# Designing a minibinder against a DUF4258 protein

The target is a DUF4258 domain-containing protein from an unclassified Hyphomicrobium. Its site includes a short strand, helical stretches and the loops joining them. The binder is a 76-residue minibinder that meets this surface with two helices.

Target sequence: MEQTTFKAICELIAQRKVRVSAHAFARCSKRGILTTEVIFGAAVGSPIEDYPDYHVGPAVLVLQYDGTNLPIHALWGLEKGTTEPAVLVTVYRPDRDEWTPDFRTRRR

Starting binder: NEDEDDEEAFQELLWLVFAVDDEEARRMIIRAERVLQALLNSKDPRERRRLRRQFRRLMRRLERLAQRAMREAARQ

The two are predicted to dock like this:
């Protein structure tokens, strides 16, 4: 697993250099996911997919668990050409029809 | 509009809570986000008004707690 982007994201979160995108906030509201829990839980999460060449900047998909111990996937990134802040791009609850039971691998 | 203003206020206060690294403040901001989400998802004008008052009350309490925690941290 490529960890360079994830390590940068975790370091930025520890430095309080975090932004929640308007898109991510709206998605969280619709799905009952608390952005505060996503931010506080990221450092103990598991990076599951890495997108170092993502068009808008490097990103990592992180498996996290919310305060009720339910799985979430959080897409964390950096904007192209920047080193900060860490951006919460989107969040969702993984669908078992699309992911294996451990929520780490896509079903095809 | 008022929803956008409340969302912006929440985001600003979240940064303050993050900066003070205080467990009570973290629990309070989580509670405030739950109320904000209920407000943003409600279509009943009476419920929205009650939830907005509750949200804004929580935000005021949280701001005072976070500022107190910030002052204590600065004295170290």
């Amino acid at each position: 697993m490529e960890q360079t982007t994830f390590k940068a994201i975790c370091e930025l979160i520890a430095q309080r250099k975090v932004r929640v995108s308007a898109h991510a906030f709206a998605r969280c509201s619709k799905r009952g996911i608390l952005t505060t829990e996503v931010i506080f839980g990221a450092a103990v999460g598991s990076p599951i997919e890495d997108y170092p060449d993502y068009h808008v900047g490097p990103a990592v998909l992180v498996l996290q668990y919310d305060g009720t111990n339910l799985p979430i996937h959080a897409l964390w990134g950096l904007e192209k050409g920047t080193t900060e802040p860490a951006v919460l791009v989107t969040v969702y609850r993984p669908d078992r029809d699309e992911w294996t039971p451990d929520f780490r691998t896509r079903r095809r | 509009n008022e929803d956008e203003d409340d969302e912006e206020a929440f985001q600003e206060l979240l940064w303050l809570v993050f900066a003070v690294d205080d467990e009570e403040a973290r629990r309070m901001i989580i509670r405030a986000e739950r109320v904000l989400q209920a407000l943003l998802n409600s279509k009943d004008p009476r419920e929205r008004r009650r939830l907005r008052r509750q949200f804004r009350r929580l935000m005021r309490r949280l701001e005072r707690l976070a500022q107190r925690a910030m002052r204590e941290a600065a004295r170290q």

All structures and binding effects here come from computation, not measurement. Each mutant is built on and compared with the working design, initially the starting binder. Replacements are always in the binder.

## Both helices at the interface

Is predicted binding weaker or stronger with Phe10Met/Arg26Met/Gln37Leu?

Result: Weaker, and the mutant is set aside. Originally Phe10 rests against target Phe25, Arg26 lies along target Phe40, and Gln37 hydrogen-bonds to the backbone of target Ile33. Leucine cannot make that bond, but the mutant's placement is too uncertain to identify a cause.

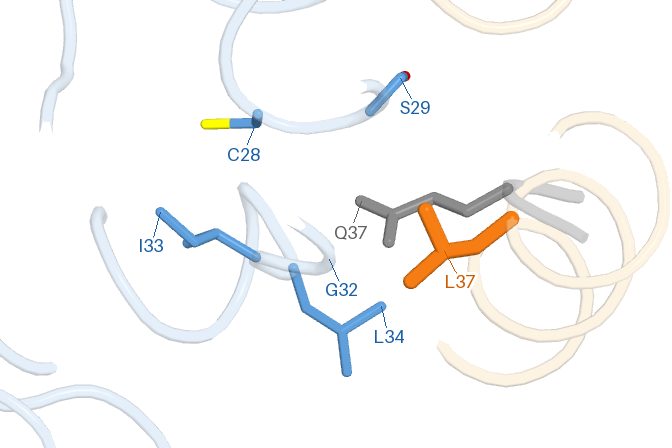
Gln37Leu near target Ser29 and Ile33, with the old side chain gray, the new one orange and target residues blue. Dashes in these pictures mark polar contacts in a single prediction; the discussion ignores those that don't recur across predictions.

Is the Leu14Thr/Ile29Phe/Asn41Thr mutant expected to gain or lose affinity?

Result: Expected to lose it, so the starting binder stays. Leu14 and Ile29 both touch target Thr36, while Asn41 bonds to the backbone of target Ser29. Altered side-chain size may spoil these fits, though no reliable complex emerges to show it.

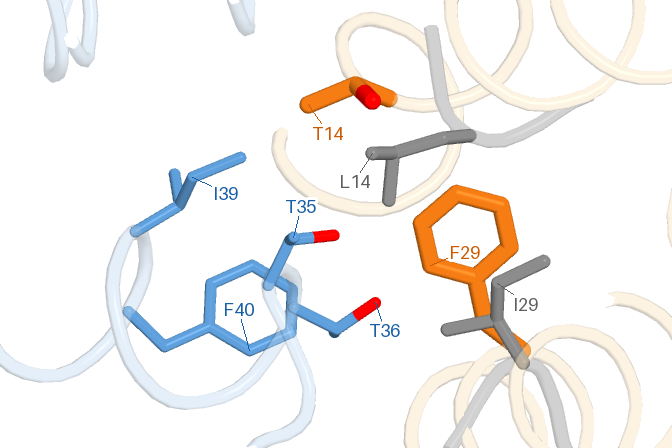
Leu14Thr and Ile29Phe near target Thr36, Ile39 and Phe40.

Does Glu7Thr/Gln11Leu/Ile30Thr hurt predicted binding?

Result: No, it helps, and this becomes the working design. Thr7 keeps the contact with target Phe25. Gln11 only grazed the target, whereas Leu11 settles against target Val20. On helix 2, Thr30 turns a marginal contact into a hydrogen bond with target Thr36. Both changes plausibly contribute, but neither is tested alone.

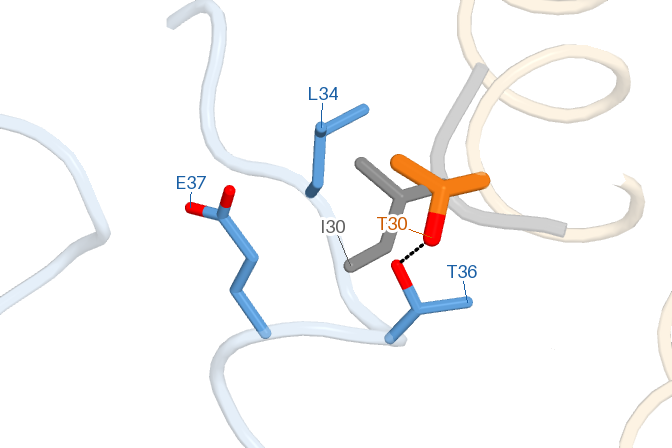
Ile30Thr beside target Leu34, Thr36 and Glu37.

Would you expect Leu14Asn/Phe18Ser/Glu33Gln to loosen the binder's hold?

Result: Yes, it is predicted to loosen greatly, and the mutant is dropped. Leu14 meets target Thr36, Phe18 covers target Ile39 and Phe40, and Glu33 hydrogen-bonds to target Thr35 and Thr36. Nonpolar surface and a negative charge disappear together, and the new arrangement cannot be modelled with confidence.

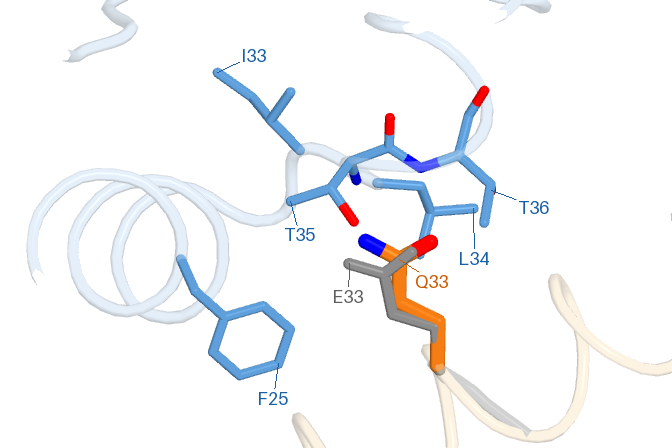
Glu33Gln near target Thr35 and Thr36, with the mutant laid onto the earlier design's pose.

Is computed binding weaker or stronger with Leu14Phe/Ala19Lys/Gln37Asn?

Result: Weaker, by prediction, so the working design stands. Phenylalanine adds bulk near target Thr36, lysine puts a positive charge where Ala19 touches target Arg16, and asparagine may be too short to reach the backbone of target Ile33. These remain guesses, since the mutant has no dependable placement.

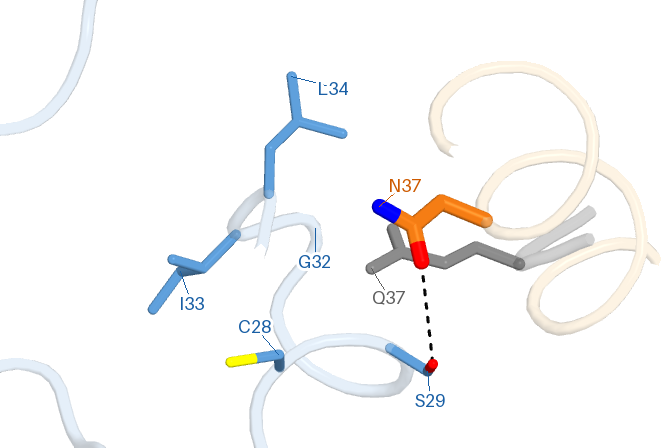
Gln37Asn near target Ser29, Gly32 and Ile33.

## Helix 1 and the target strand

Is Trp15Gln predicted to raise or lower affinity?

Result: Predicted to raise it greatly, and the replacement is kept. In the working design, Trp15 hydrogen-bonds to the backbone of target Arg16. Gln15 instead lies against target Arg19. Elsewhere, Leu11 reaches target Ala22 and Phe18 reaches target Val18, while Ile29 slips off target Thr36. The slimmer, flexible side chain probably lets helix 1 seat better.

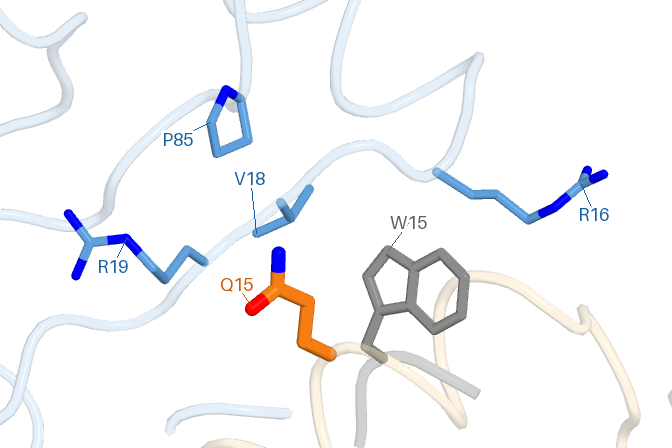
Trp15Gln beside target Arg16, Val18 and Arg19.

## Helix 2 along the target's threonines

Is Arg26Val/Ile29Leu predicted to harm binding?

Result: No, it helps, and both replacements carry forward. Valine keeps the contact with target Phe40, offering the ring a compact, uncharged partner. Leu29 restores contact with target Thr36, and Leu14 now meets target Ile39. The gain may reflect a snugger nonpolar fit, with each replacement's share unknown.

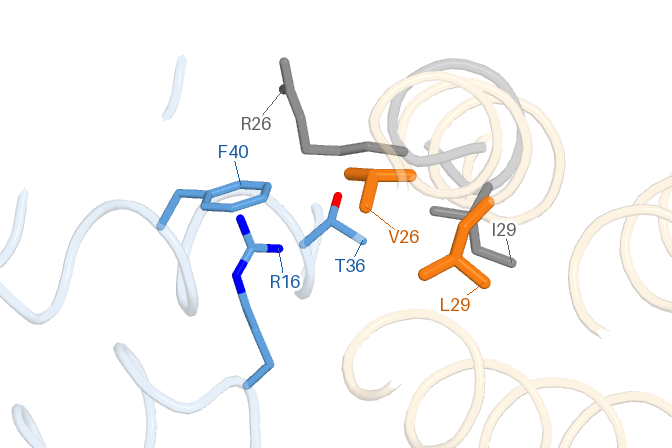
Arg26Val and Ile29Leu near target Arg16, Thr36 and Phe40.

Would you expect Val26Ser/Thr30Tyr to loosen the hold?

Result: Yes, the modelled hold loosens, and the pair is discarded. Small, polar Ser26 loses touch with target Phe40. Tyr30 leans on target Leu34 and gives up the hydrogen bond to target Thr36, while Leu14 leaves target Ile39. The new contact apparently cannot offset these losses.

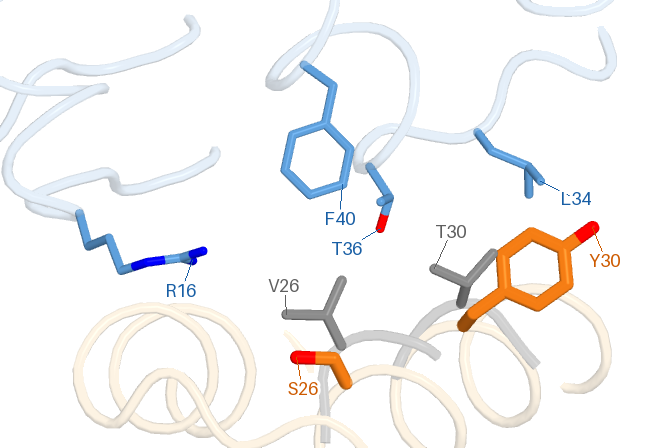
Val26Ser and Thr30Tyr near target Leu34, Thr36 and Phe40.

Is the binder predicted to be weaker or stronger with Glu33Lys?

Result: Much weaker, so Glu33 stays. Its carboxylate accepts hydrogen bonds from the backbone and side chains of target Thr35 and Thr36, at the start of a helix, where negative charge is generally welcome. Lysine cannot accept those bonds, which probably explains why the mutant finds no convincing position.

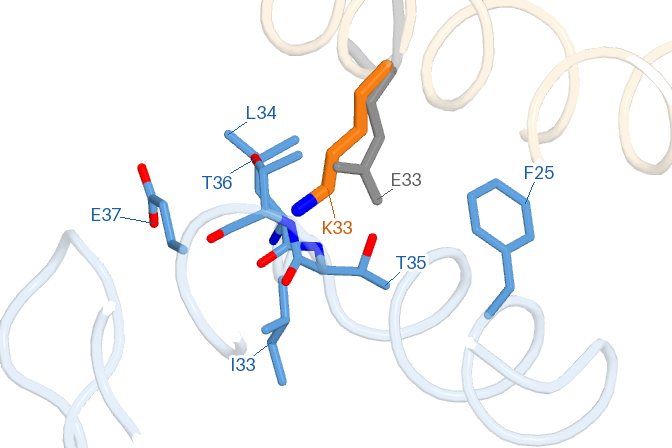
Glu33Lys near target Thr35, Thr36 and Glu37, with the mutant laid onto the earlier design's pose.

## The nonpolar face of helix 1

Is the Leu11Met/Thr30Glu/Leu40Arg mutant expected to gain or lose affinity?

Result: Expected to lose a great deal, and it goes no further. Leu11 fits among target Val20, Ala22 and Phe25, but methionine retains only Phe25. Glu30 forfeits the bond to target Thr36 and sits near target Glu37, which should repel it. Arg40 still touches target Phe25, as leucine did. The blame may be shared.

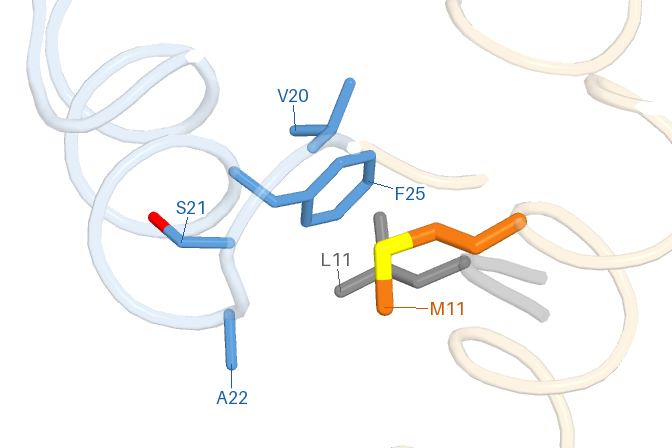
Leu11Met beside target Val20, Ala22 and Phe25.

Does Leu11Phe/Val26Tyr hurt predicted binding?

Result: Yes, badly, so neither is adopted. Tyr26 keeps target Phe40 and adds a hydrogen bond to target Arg16. However, Phe11 misses target Ala22, Phe10 leaves target Phe25, and Leu14 leaves target Val20 and Ile39. The larger side chains may shift helix 1 out of place.

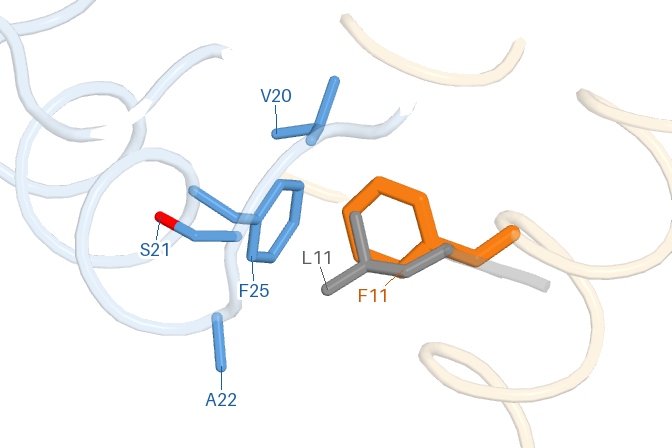
Leu11Phe beside target Val20, Ala22 and Phe25.

Would you expect Leu14Ile/Phe18Gln/Arg34Asn to loosen the hold?

Result: Yes, a sharp loosening is predicted, and the working design remains. Ile14 keeps target Val20 but loses Ile39. Gln18 touches target Arg16 and Val18, abandoning the ring's contacts with target Thr36, Ile39 and Phe40. Asn34 preserves contact with target Leu34. Uncovering the nonpolar patch is a plausible cost.

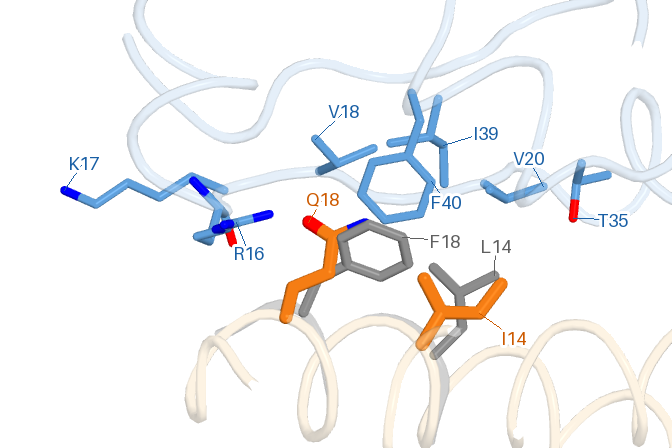
Leu14Ile and Phe18Gln near target Val18, Val20, Ile39 and Phe40.

Is modelled binding weaker or stronger with Phe18Tyr/Leu29Val?

Result: Weaker, and the mutant is rejected. Tyr18 keeps most of phenylalanine's contacts but loses target Val18. The shorter Val29 hardly reaches target Thr36, and Leu14 parts from target Ile39. Either replacement could be disturbing the fit.

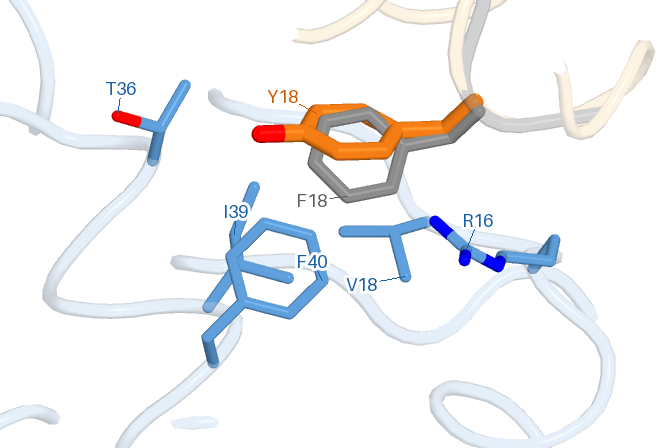
Phe18Tyr among target Val18, Thr36, Ile39 and Phe40.

Is Leu11Tyr predicted to raise or lower affinity?

Result: Predicted to lower it greatly, so Leu11 is retained. Tyrosine touches target Val20 and Phe25 but not Ala22, and Leu14 loses target Val20. The methionine and phenylalanine mutants share these losses, suggesting that leucine's branched shape matters here.

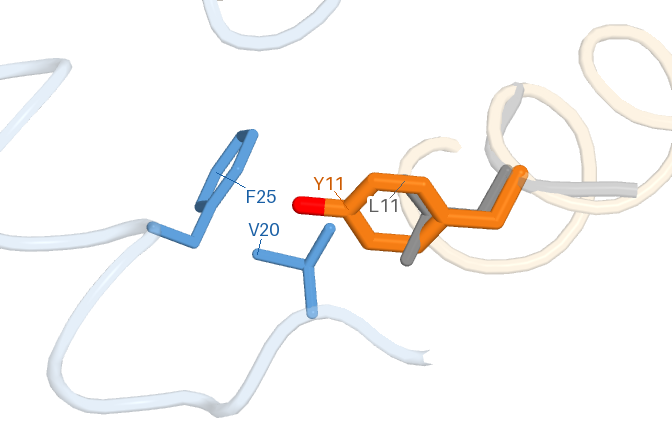
Leu11Tyr beside target Val20 and Phe25, with the old binder laid onto the new pose.

## The loop and its flanking helices

Is Phe18Val/Asp21Ser/Leu40Ile predicted to harm binding?

Result: No, computed binding is essentially unchanged, and the working design is kept. Binder Val18 touches target Arg16 and Val18 but loses target Thr36, Ile39 and Phe40. In the loop, Ser21 swaps a salt bridge to target Arg16 for a hydrogen bond. Ile40 still meets target Phe25. The contacts do not explain why these losses are tolerated.

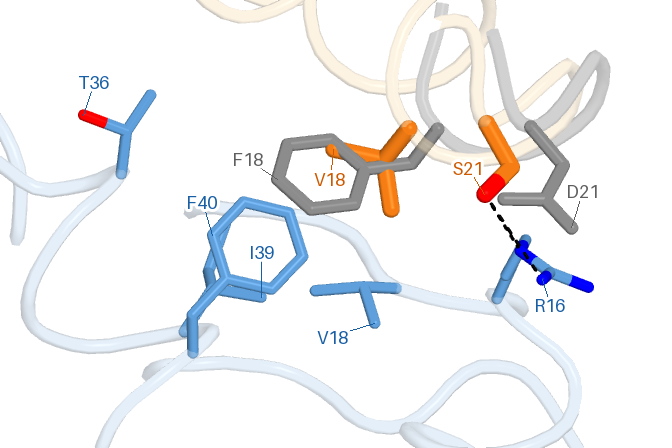
Phe18Val and Asp21Ser near target Arg16, Val18 and Phe40.

Would you expect Glu33Leu to loosen the hold?

Result: Yes, it is predicted to loosen greatly, and the replacement is left out. Leucine might mimic glutamate's nonpolar contacts with target Phe25 and Leu34, but it cannot hydrogen-bond to target Thr35 and Thr36. No trustworthy complex emerges. As with lysine, losing the carboxylate seems decisive.

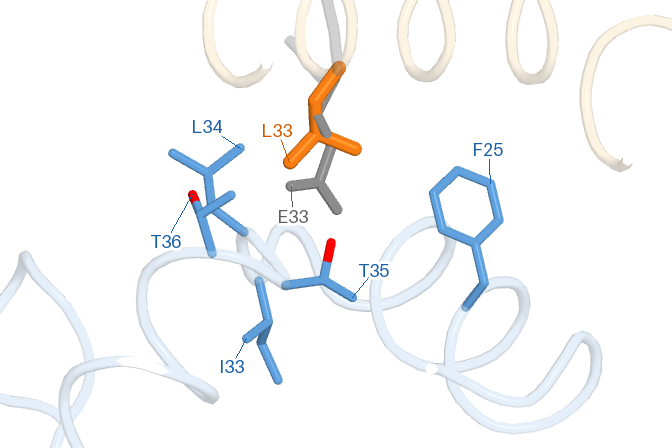
Glu33Leu near target Phe25, Leu34, Thr35 and Thr36.

## What the target wants

The best design carries Glu7Thr/Gln11Leu/Trp15Gln/Arg26Val/Ile29Leu/Ile30Thr. It is predicted to bind far better than the starting binder, with a confidently modelled interface.

Final binder: NEDEDDTEAFLELLQLVFAVDDEEAVRMLTRAERVLQALLNSKDPRERRRLRRQFRRLMRRLERLAQRAMREAARQ

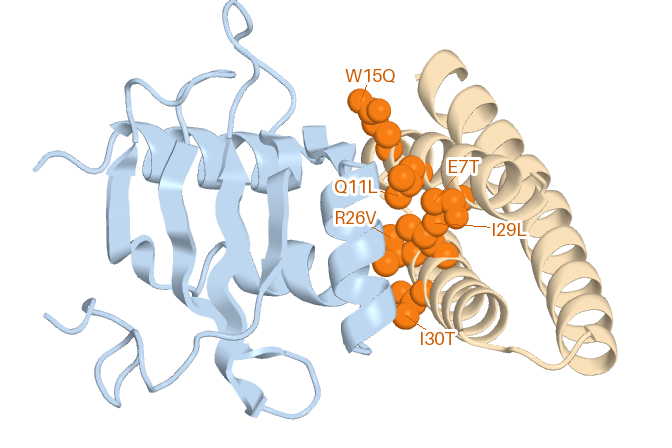
The whole final complex, with the target pale blue, the binder pale orange and the side chains that differ from the start as orange spheres.

Single replacements give the clearest lessons. The predictions favor binder Glu33 against target Thr35 and Thr36, Leu11 among target Val20, Ala22 and Phe25, and Gln15 rather than tryptophan beside target Arg19.

Evidence from combined replacements is less certain. It favors Leu14, Val26 and Leu29 as modest aliphatic partners for the surface formed by target Val20, Thr36, Ile39 and Phe40. Phe18 covers much of that surface, although valine is tolerated in one combination. Thr30, Gln37 and Asn41 supply polar groups for target Thr36 and the backbone of target Ile33 and Ser29.

On the binder, the predictions argue against losing the carboxylate at 33 or placing an aromatic ring at 11. More tentatively, they disfavor polar side chains at 14, 18 and 26, and a negative charge at 30 beside target Glu37.